Client: What surface of the target does the binder cover? The target is the DUF6922 domain-containing protein from Parcubacteria group, and the binder is a nanobody. These are the starting chains, each numbered straight along its own sequence.

Target sequence: MKHMRKIPQKLQPFLWSKNVRELDLKRDKNYIIPQILAFGSLKEIKWLLKVYGKSKTRKVFLENPQPIFTASLLHFVKNFVLDIRRKEIDEKKYLTNIIGTAR

Starting nanobody: QVQLQESGGGLVQPGGSLRLSCAASGSISSILFMGWYRQPPGKQREWVATIISDGTTDYADSVKGRFAISRDNAKNTVYLQMNDLKPEDTAVYYCNAVKNALESWGQGTQVTVSS

Computed backbone of the complex, before any changes:
Amino acid sequence: MKHMRKIPQKLQPFLWSKNVRELDLKRDKNYIIPQILAFGSLKEIKWLLKVYGKSKTRKVFLENPQPIFTASLLHFVKNFVLDIRRKEIDEKKYLTNIIGTAR
Amino acid sequence: QVQLQESGGGLVQPGGSLRLSCAASGSISSILFMGWYRQPPGKQREWVATIISDGTTDYADSVKGRFAISRDNAKNTVYLQMNDLKPEDTAVYYCNAVKNALESWGQGTQVTVSS
């Protein structure tokens, strides 16, 4: 039916690489989805699932690995958010390098 | 980044119980989730249990029905109640937390289940 929704301004801190006013939900899904999964609170993650649905969110996550997740966050996203239980993924593509300057 | 301090490990007989504690710096109500992992001797660290900021919990199959994760926001502490302990539960147990996309780990506490 429609529901072309604007991205709430309050999401700007999670989407720091672009101006939220210039983002589009369909066009920019490959940026928005990994960013909110990695950096959002539960509230933002629930918003994400409501807007895109679990199925599309899962597809974008699987097709667009970004090295922005820590090990426990990746586990949380796979098992609590996206229900990707036994799916084999190349976790190295999602795991952030050593953050900052030290191990 | 949150600092985490575990306590409550020790030596216990099979069938016994232990309660692990993980004290966090600052309020745990703003933490996305906290959890427990364990590293058995000579094995990789493995997930045990998670509690999410909304109170939802989940457990590894090997501990379901025996372990319970809970939290006390007033004490900024997450607990792991471990019942009916078995020799295969022997491991170093690590608390972790994620806040603002940053992962924190405690130093670990040894749990030894020996007959």
């Amino acid at each position: 039916m429609k529901h072309m929704r604007k991205i709430p301004q309050k999401l700007q801190p999670f989407l720091w690489s672009k101006n939220v006013r210039e983002l589009d939900l369909k066009r920019d899904k490959n940026y928005i989805i990994p960013q909110i999964l990695a950096f959002g609170s539960l509230k933002e993650i629930k918003w994400l699932l409501k807007v895109y649905g679990k199925s599309k969110t899962r597809k974008v996550f699987l097709e667009n690995p970004q090295p922005i997740f820590t090990a426990s966050l990746l586990h949380f996203v796979k098992n609590f958010v996206l229900d990707i239980r036994r799916k084999e993924i190349d976790e190295k593509k999602y795991l952030t390098n050593i953050i900052g300057t030290a191990r | 980044q949150v600092q985490l301090q575990e306590s409550g490990g020790g030596l216990v007989q099979p069938g016994g119980s232990l309660r692990l504690s993980c004290a966090a710096s600052g309020s745990i109500s703003s933490i996305l989730f906290m959890g427990w992992y364990r590293q058995p001797p000579g094995k990789q660290r493995e997930w045990v249990a998670t509690i999410i900021s909304d109170g939802t919990t989940d457990y590894a199959d090997s501990v379901k029905g025996r372990f319970a994760i809970s939290r006390d926001n007033a004490k900024n502490t997450v607990y792991l109640q471990m019942n009916d302990l078995k020799p295969e539960d022997t491991a170093v147990y690590y608390c972790n937390a994620v806040k603002n996309a940053l992962e924190s780990w405690g130093q670990g506490t040894q749990v030894t289940v020996s007959s």

Consultant: It covers a mostly helical, greasy patch. The target offers Phe14, Phe39, Leu42, Ile45, Leu73, Phe76 and Phe80, with polar Thr70 and Ser72 to one side and a positive charge at Lys46. On the nanobody, Leu32 and Phe33 of the first loop and Ile52 of the second meet the greasy part, Asp54 forms a salt bridge with Lys46, and Glu103 of the third loop hydrogen-bonds to Thr70 and Ser72. All of this, structures and rankings alike, is computed, and no experiment stands behind it.

Client: The first mutation is threonine 50 to alanine. Thr50 sits in the binder's second loop, against the target's Phe80. How does the mutant do?

Consultant: It is disfavored by the calculation, so the parent sequence stays. Ala50 still touches Phe80, and nearby Phe33 trades Leu73 for Phe80 while Val98 picks up Ser72 and Leu73. The likely reason is size: alanine has less side chain to lay against a large aromatic ring.

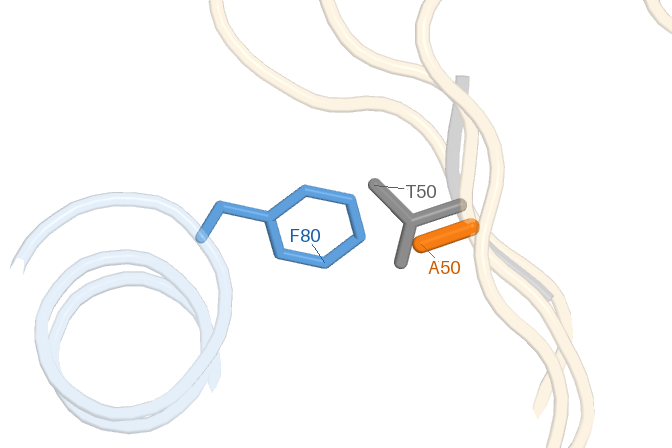
Threonine 50 to alanine, with the old side chain in gray, the new one in orange and the target's Phe80 in blue. Dashes in these pictures mark polar contacts in a single prediction; the discussion ignores those that don't recur across predictions.

Client: Next is isoleucine 52 to tyrosine, also in the second loop. Ile52 touches the target's Leu42, Phe76 and Phe80.

Consultant: The predicted effect is strongly negative, and the parent sequence is kept. The model no longer places the tyrosine with any confidence, so there are no new contacts to read. Tyrosine is bulkier than isoleucine and brings a polar hydroxyl to a greasy spot, which may be why it suits this place poorly.

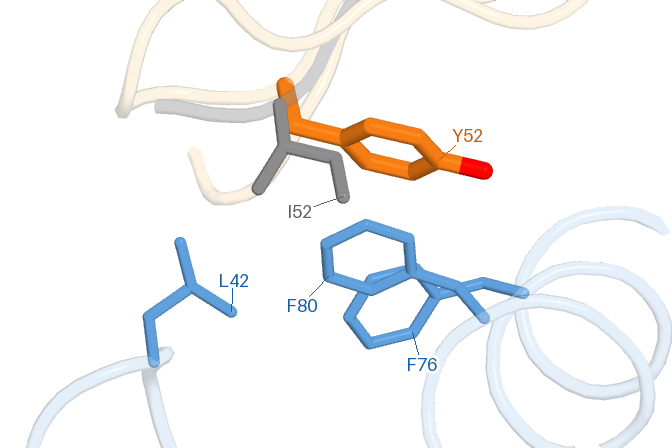
Isoleucine 52 to tyrosine, drawn with the target's Leu42, Phe76 and Phe80.

Client: Then aspartate 58 to tyrosine, at the end of the second loop. Asp58 rests against the target's Phe80.

Consultant: This mutation is favored by the calculation, and Tyr58 joins the parent sequence. The new ring also lies against Phe80, while Thr50 and Ile52 let go of that residue. Probably an aromatic side chain is better company for a phenylalanine than a charged one.

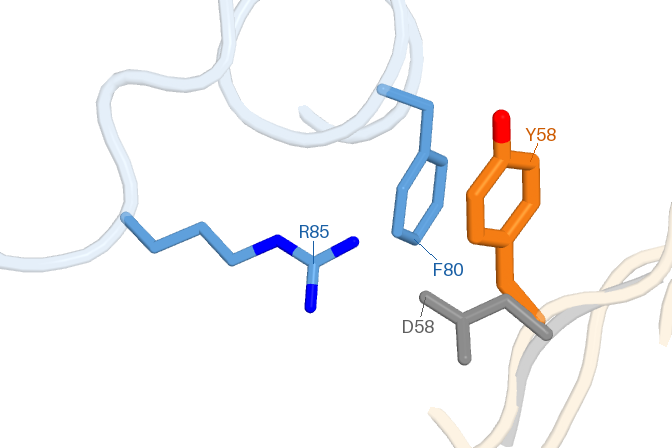
Aspartate 58 to tyrosine, drawn with the target's Phe80 and Arg85.

Client: On that parent, a double mutant: isoleucine 52 to leucine with tyrosine 58 to phenylalanine. Ile52 now touches the target's Phe76, and Tyr58 touches Phe80.

Consultant: The pair is disfavored, and neither mutation is carried forward. Yet Leu52 reaches both Leu42 and Phe76, and Phe58 stays on Phe80. The contacts do not explain the drop, and this mutant alone cannot say which change is responsible.

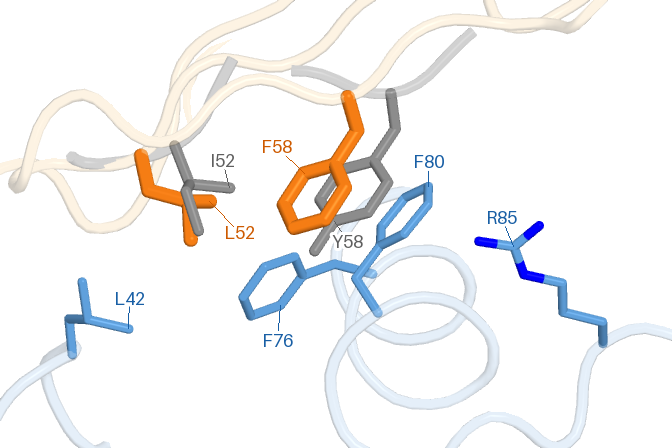
Isoleucine 52 to leucine and tyrosine 58 to phenylalanine, drawn with the target's Leu42, Phe76, Phe80 and Arg85.

Client: Another pair: leucine 32 to valine in the first loop and glutamate 103 to tyrosine in the third. Leu32 nestles among the target's Ser41, Leu42, Ile45 and Phe76. Glu103 hydrogen-bonds to Thr70 and Ser72, including the backbone of Ser72, and lies against Thr70.

Consultant: Here the predicted effect is negative by a wide margin, and the parent sequence stands. Neither new side chain is placed confidently. Valine is smaller than leucine, and tyrosine lacks glutamate's charge; either loss could matter, and the pair does not separate them.

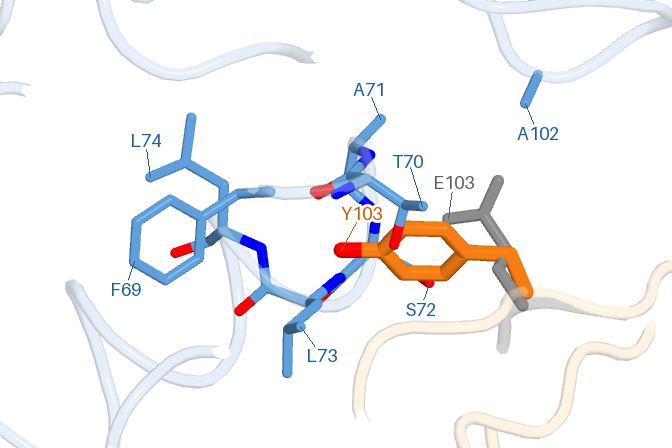
Glutamate 103 to tyrosine, laid onto the earlier design's pose, with the target's Phe69, Thr70, Ala71, Ser72, Leu73, Leu74 and Ala102.

Client: What about serine 53 to isoleucine, in the second loop? Ser53 only grazes the target's Leu42.

Consultant: The calculation is indifferent: the mutant ranks about level with the parent sequence, which is retained. Ile53 does settle against Leu42, but Leu32 loses Ile45 and Asp54 loses its salt bridge with Lys46. The greasy gain may simply be offset by those losses.

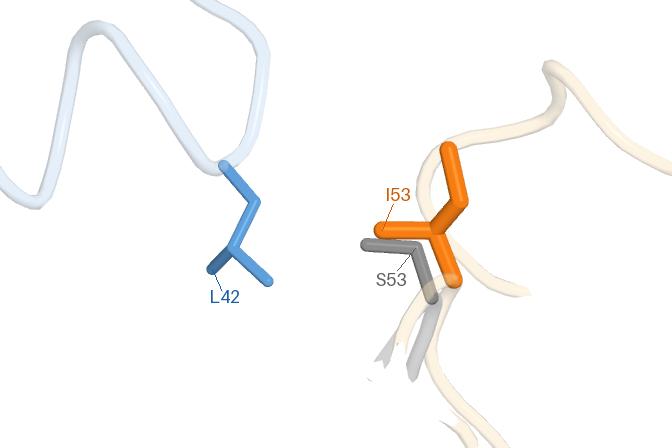
Serine 53 to isoleucine, drawn with the target's Leu42.

Client: Now threonine 50 to isoleucine together with alanine 101 to glycine. Thr50 has only slight contact with the target's Phe76 and Phe80, while Ala101, in the third loop, touches Phe39.

Consultant: The predicted effect is positive, and both mutations enter the parent sequence. Ile50 lies firmly against Phe76 and Phe80. Gly101 gives up Phe39, but its backbone hydrogen-bonds with the backbone of the target's Ala38. A larger, greasier residue at 50 plausibly suits two phenylalanines, though the two changes arrive together and the credit cannot be divided.

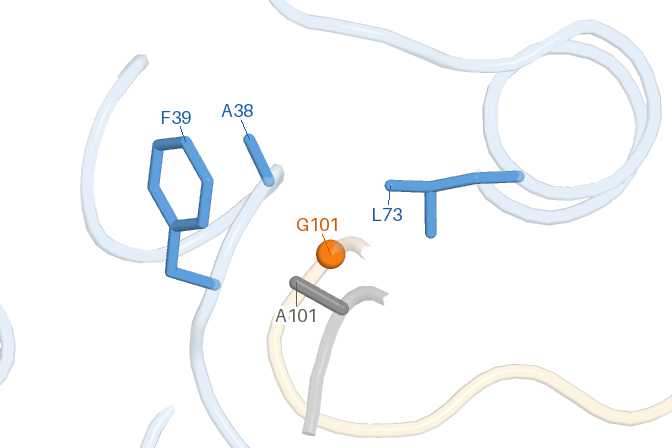
Alanine 101 to glycine, drawn with the target's Ala38, Phe39 and Leu73.

Client: Position 101 again, this time glycine 101 to leucine. Gly101 has that backbone hydrogen bond with the target's Ala38.

Consultant: The calculation disfavors it heavily, so glycine remains in the parent sequence. Leu101 does touch Phe39, but the bond with Ala38 disappears. Val98 also loses Leu73, and Glu103 loses both its packing on Thr70 and its hydrogen bond to the backbone of Ser72. Leucine's bulk probably disturbs the way this loop sits on the target.

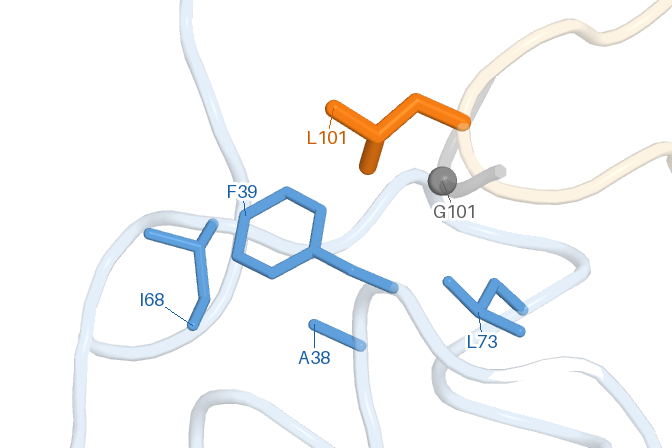
Glycine 101 to leucine, drawn with the target's Ala38, Phe39, Ile68 and Leu73.

Client: And next door, asparagine 100 to serine? Asn100 makes only marginal contact with the target's Phe14, Ala38 and Phe39.

Consultant: No real change is predicted, and the parent sequence keeps its asparagine. Ser100 brushes Ala38 and Phe39 just as lightly. With so little contact before or after, this side chain probably has little at stake.

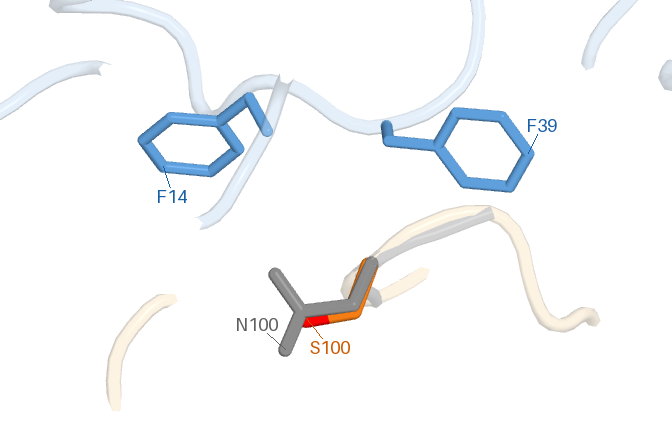
Asparagine 100 to serine, drawn with the target's Phe14 and Phe39.

Client: Back in the first loop, leucine 32 to isoleucine. Leu32 touches the target's Ser41, Leu42, Ile45 and Phe76.

Consultant: Small as the change looks, it is strongly disfavored, and the parent sequence is unchanged. Ile32 keeps Ser41, Leu42 and Phe76 but loses Ile45, while the binder's Tyr94 gains the target's Arg103. Both residues are greasy and equal in size, so the difference may lie in shape. One lost contact hardly accounts for so large a drop.

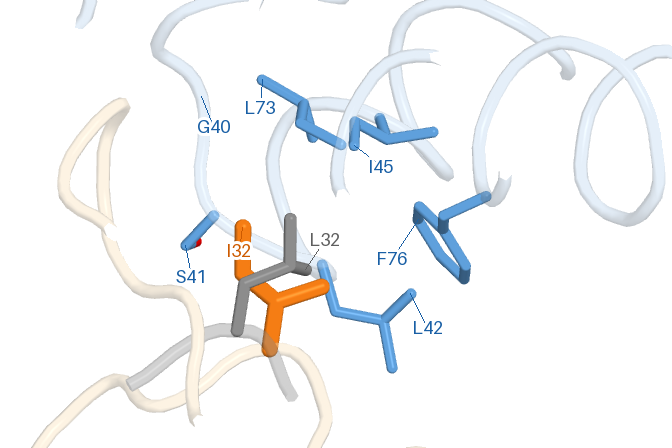
Leucine 32 to isoleucine, drawn with the target's Gly40, Ser41, Leu42, Ile45, Leu73 and Phe76.

Client: Two methionines together: isoleucine 52 to methionine and asparagine 100 to methionine. Ile52 touches the target's Leu42 and Phe76; Asn100 grazes Phe14, Ala38 and Phe39.

Consultant: The predicted effect is negative, and the parent sequence keeps both original residues. Met52 touches the same two residues as isoleucine did, and Met100 still only skims Ala38 and Phe39. Nothing in these contacts explains the result, nor can the mutations be told apart.

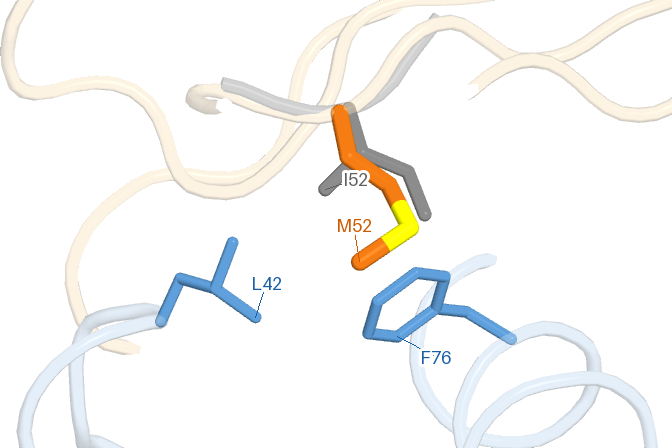
Isoleucine 52 to methionine, drawn with the target's Leu42 and Phe76.

Client: Tyrosine 58 to phenylalanine, now without a partner. Tyr58 lies on the target's Phe80.

Consultant: The ranking barely moves, and tyrosine stays in the parent sequence. Phe58 covers Phe80 as before, so the ring seems to matter more than the hydroxyl. This also hints that leucine 52 was the weaker half of the earlier pair, though that test used a different parent.

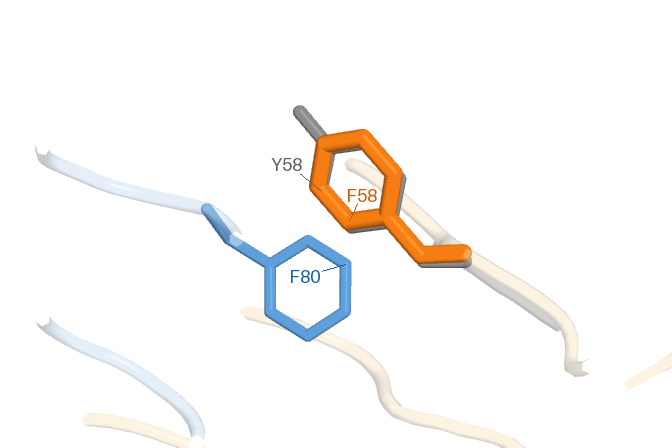
Tyrosine 58 to phenylalanine, drawn with the target's Phe80.

Client: Glutamate 103 to leucine, also alone. Glu103 hydrogen-bonds to the target's Thr70 and Ser72, and to the backbone of Ser72.

Consultant: Strongly disfavored; the parent sequence holds. The model finds no dependable position for Leu103. Leucine has neither the charge nor the hydrogen-bonding ability of glutamate, so it probably leaves the polar Thr70 and Ser72 unsatisfied. This time the loss belongs to position 103 alone.

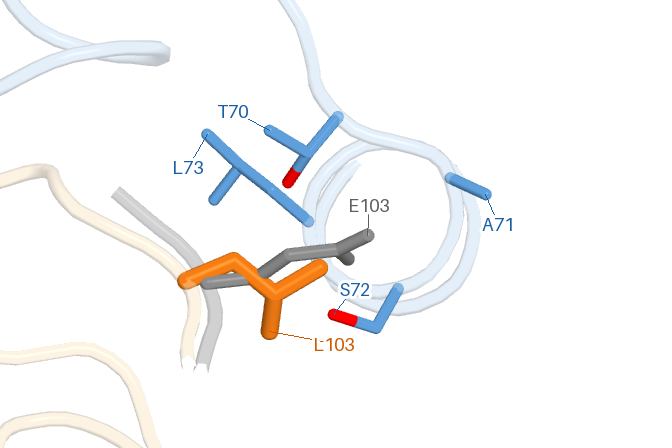
Glutamate 103 to leucine, laid onto the earlier design's pose, with the target's Thr70, Ala71, Ser72 and Leu73.

Client: Leucine 32 to tryptophan with isoleucine 50 to leucine? Leu32 touches the target's Ser41, Leu42, Ile45 and Phe76; Ile50 touches Phe76 and Phe80.

Consultant: The calculation disfavors the pair, and the parent sequence is kept. Trp32 gains a hydrogen bond to the backbone of Gly40 and holds Ser41, Leu42 and Phe76, but misses Ile45. Leu50 keeps both phenylalanines. Elsewhere, Ile52 loses Leu42 and Asp54 loses its salt bridge with Lys46. Tryptophan's size may push neighbors aside, but the blame cannot be assigned to one mutation.

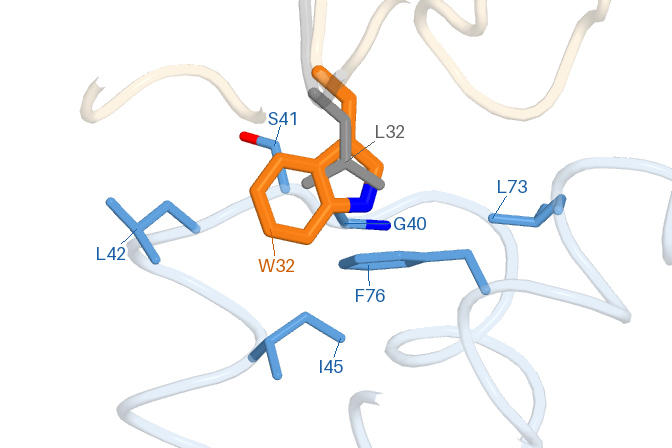
Leucine 32 to tryptophan, drawn with the target's Gly40, Ser41, Leu42, Ile45, Leu73 and Phe76.

Client: Leucine 32 to serine, then, with the same four target contacts at risk.

Consultant: The predicted effect is strongly negative, and leucine stays in the parent sequence. Ser32 merely skims Gly40, Ser41 and Leu42. A small, polar side chain probably leaves this greasy spot poorly filled.

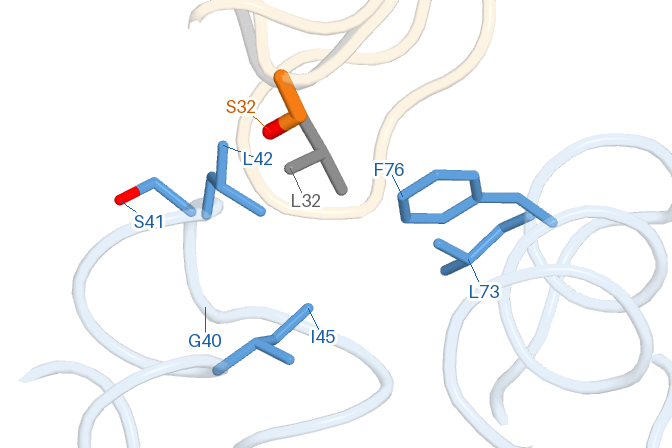
Leucine 32 to serine, drawn with the target's Gly40, Ser41, Leu42, Ile45, Leu73 and Phe76.

Client: And leucine 32 to proline with tyrosine 58 to histidine? Leu32 has those same contacts, and Tyr58 lies on the target's Phe80.

Consultant: That pair is also disfavored by a large margin, leaving the parent sequence as it is. Neither new residue is placed with confidence. Proline is smaller than leucine and histidine more polar than tyrosine; either may hurt, and the pair cannot show which.

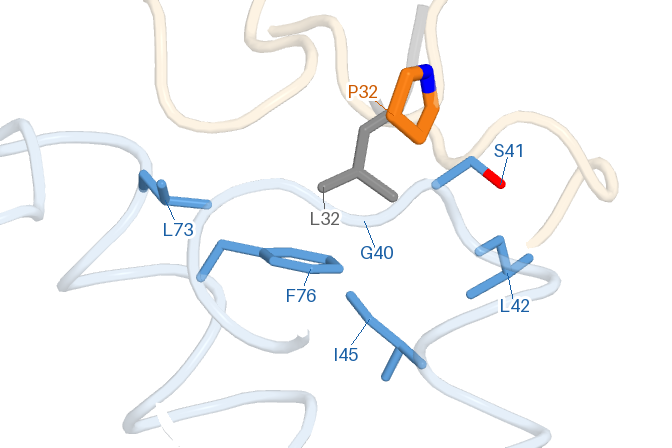
Leucine 32 to proline, laid onto the earlier design's pose, with the target's Gly40, Ser41, Leu42, Ile45, Leu73 and Phe76.

Client: So which design ends up on top?

Consultant: The parent sequence carrying Ile50, Tyr58 and Gly101. It ranks far better than the starting nanobody, and its modelled interface is confident.

Final nanobody: QVQLQESGGGLVQPGGSLRLSCAASGSISSILFMGWYRQPPGKQREWVAIIISDGTTYYADSVKGRFAISRDNAKNTVYLQMNDLKPEDTAVYYCNAVKNGLESWGQGTQVTVSS

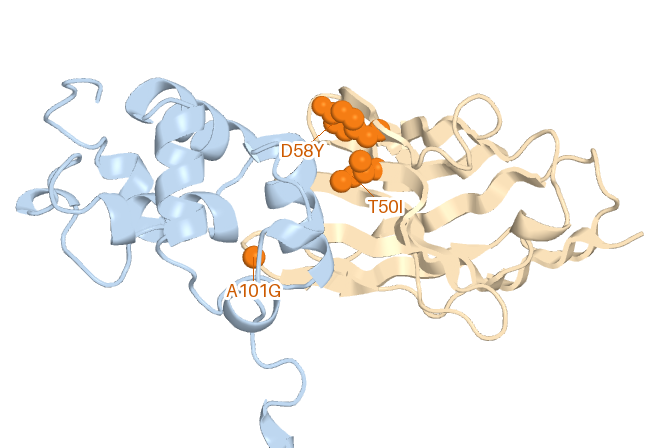
The whole final complex, with the target in pale blue, the binder in pale orange and the side chains that differ from the start as orange spheres.

Client: What does this target want from a binder, then?

Consultant: The predictions favor greasy side chains over its greasy helices and a charged, hydrogen-bonding one at the polar edge. Position 32 is the most exacting: leucine is preferred, while isoleucine and serine alone are both strongly disfavored, and no pair that replaces it does well. At 52, isoleucine is the safe choice; tyrosine clearly fails, whereas leucine and methionine fail only in company. Position 58 favors an aromatic ring over Phe80, with tyrosine and phenylalanine about equal. At 50, alanine looks too small, and isoleucine looks promising, though it is tested only alongside glycine 101.

In the third loop, glutamate 103 is best left alone, since replacing it with leucine is heavily penalized. Glycine at 101 is compatible with the backbone bond to Ala38, and leucine there should be avoided; whether glycine beats alanine is not isolated. Positions 53 and 100 tolerate the single changes tried, so they promise little. Asp54 is never mutated, but its salt bridge with Lys46 seems worth preserving.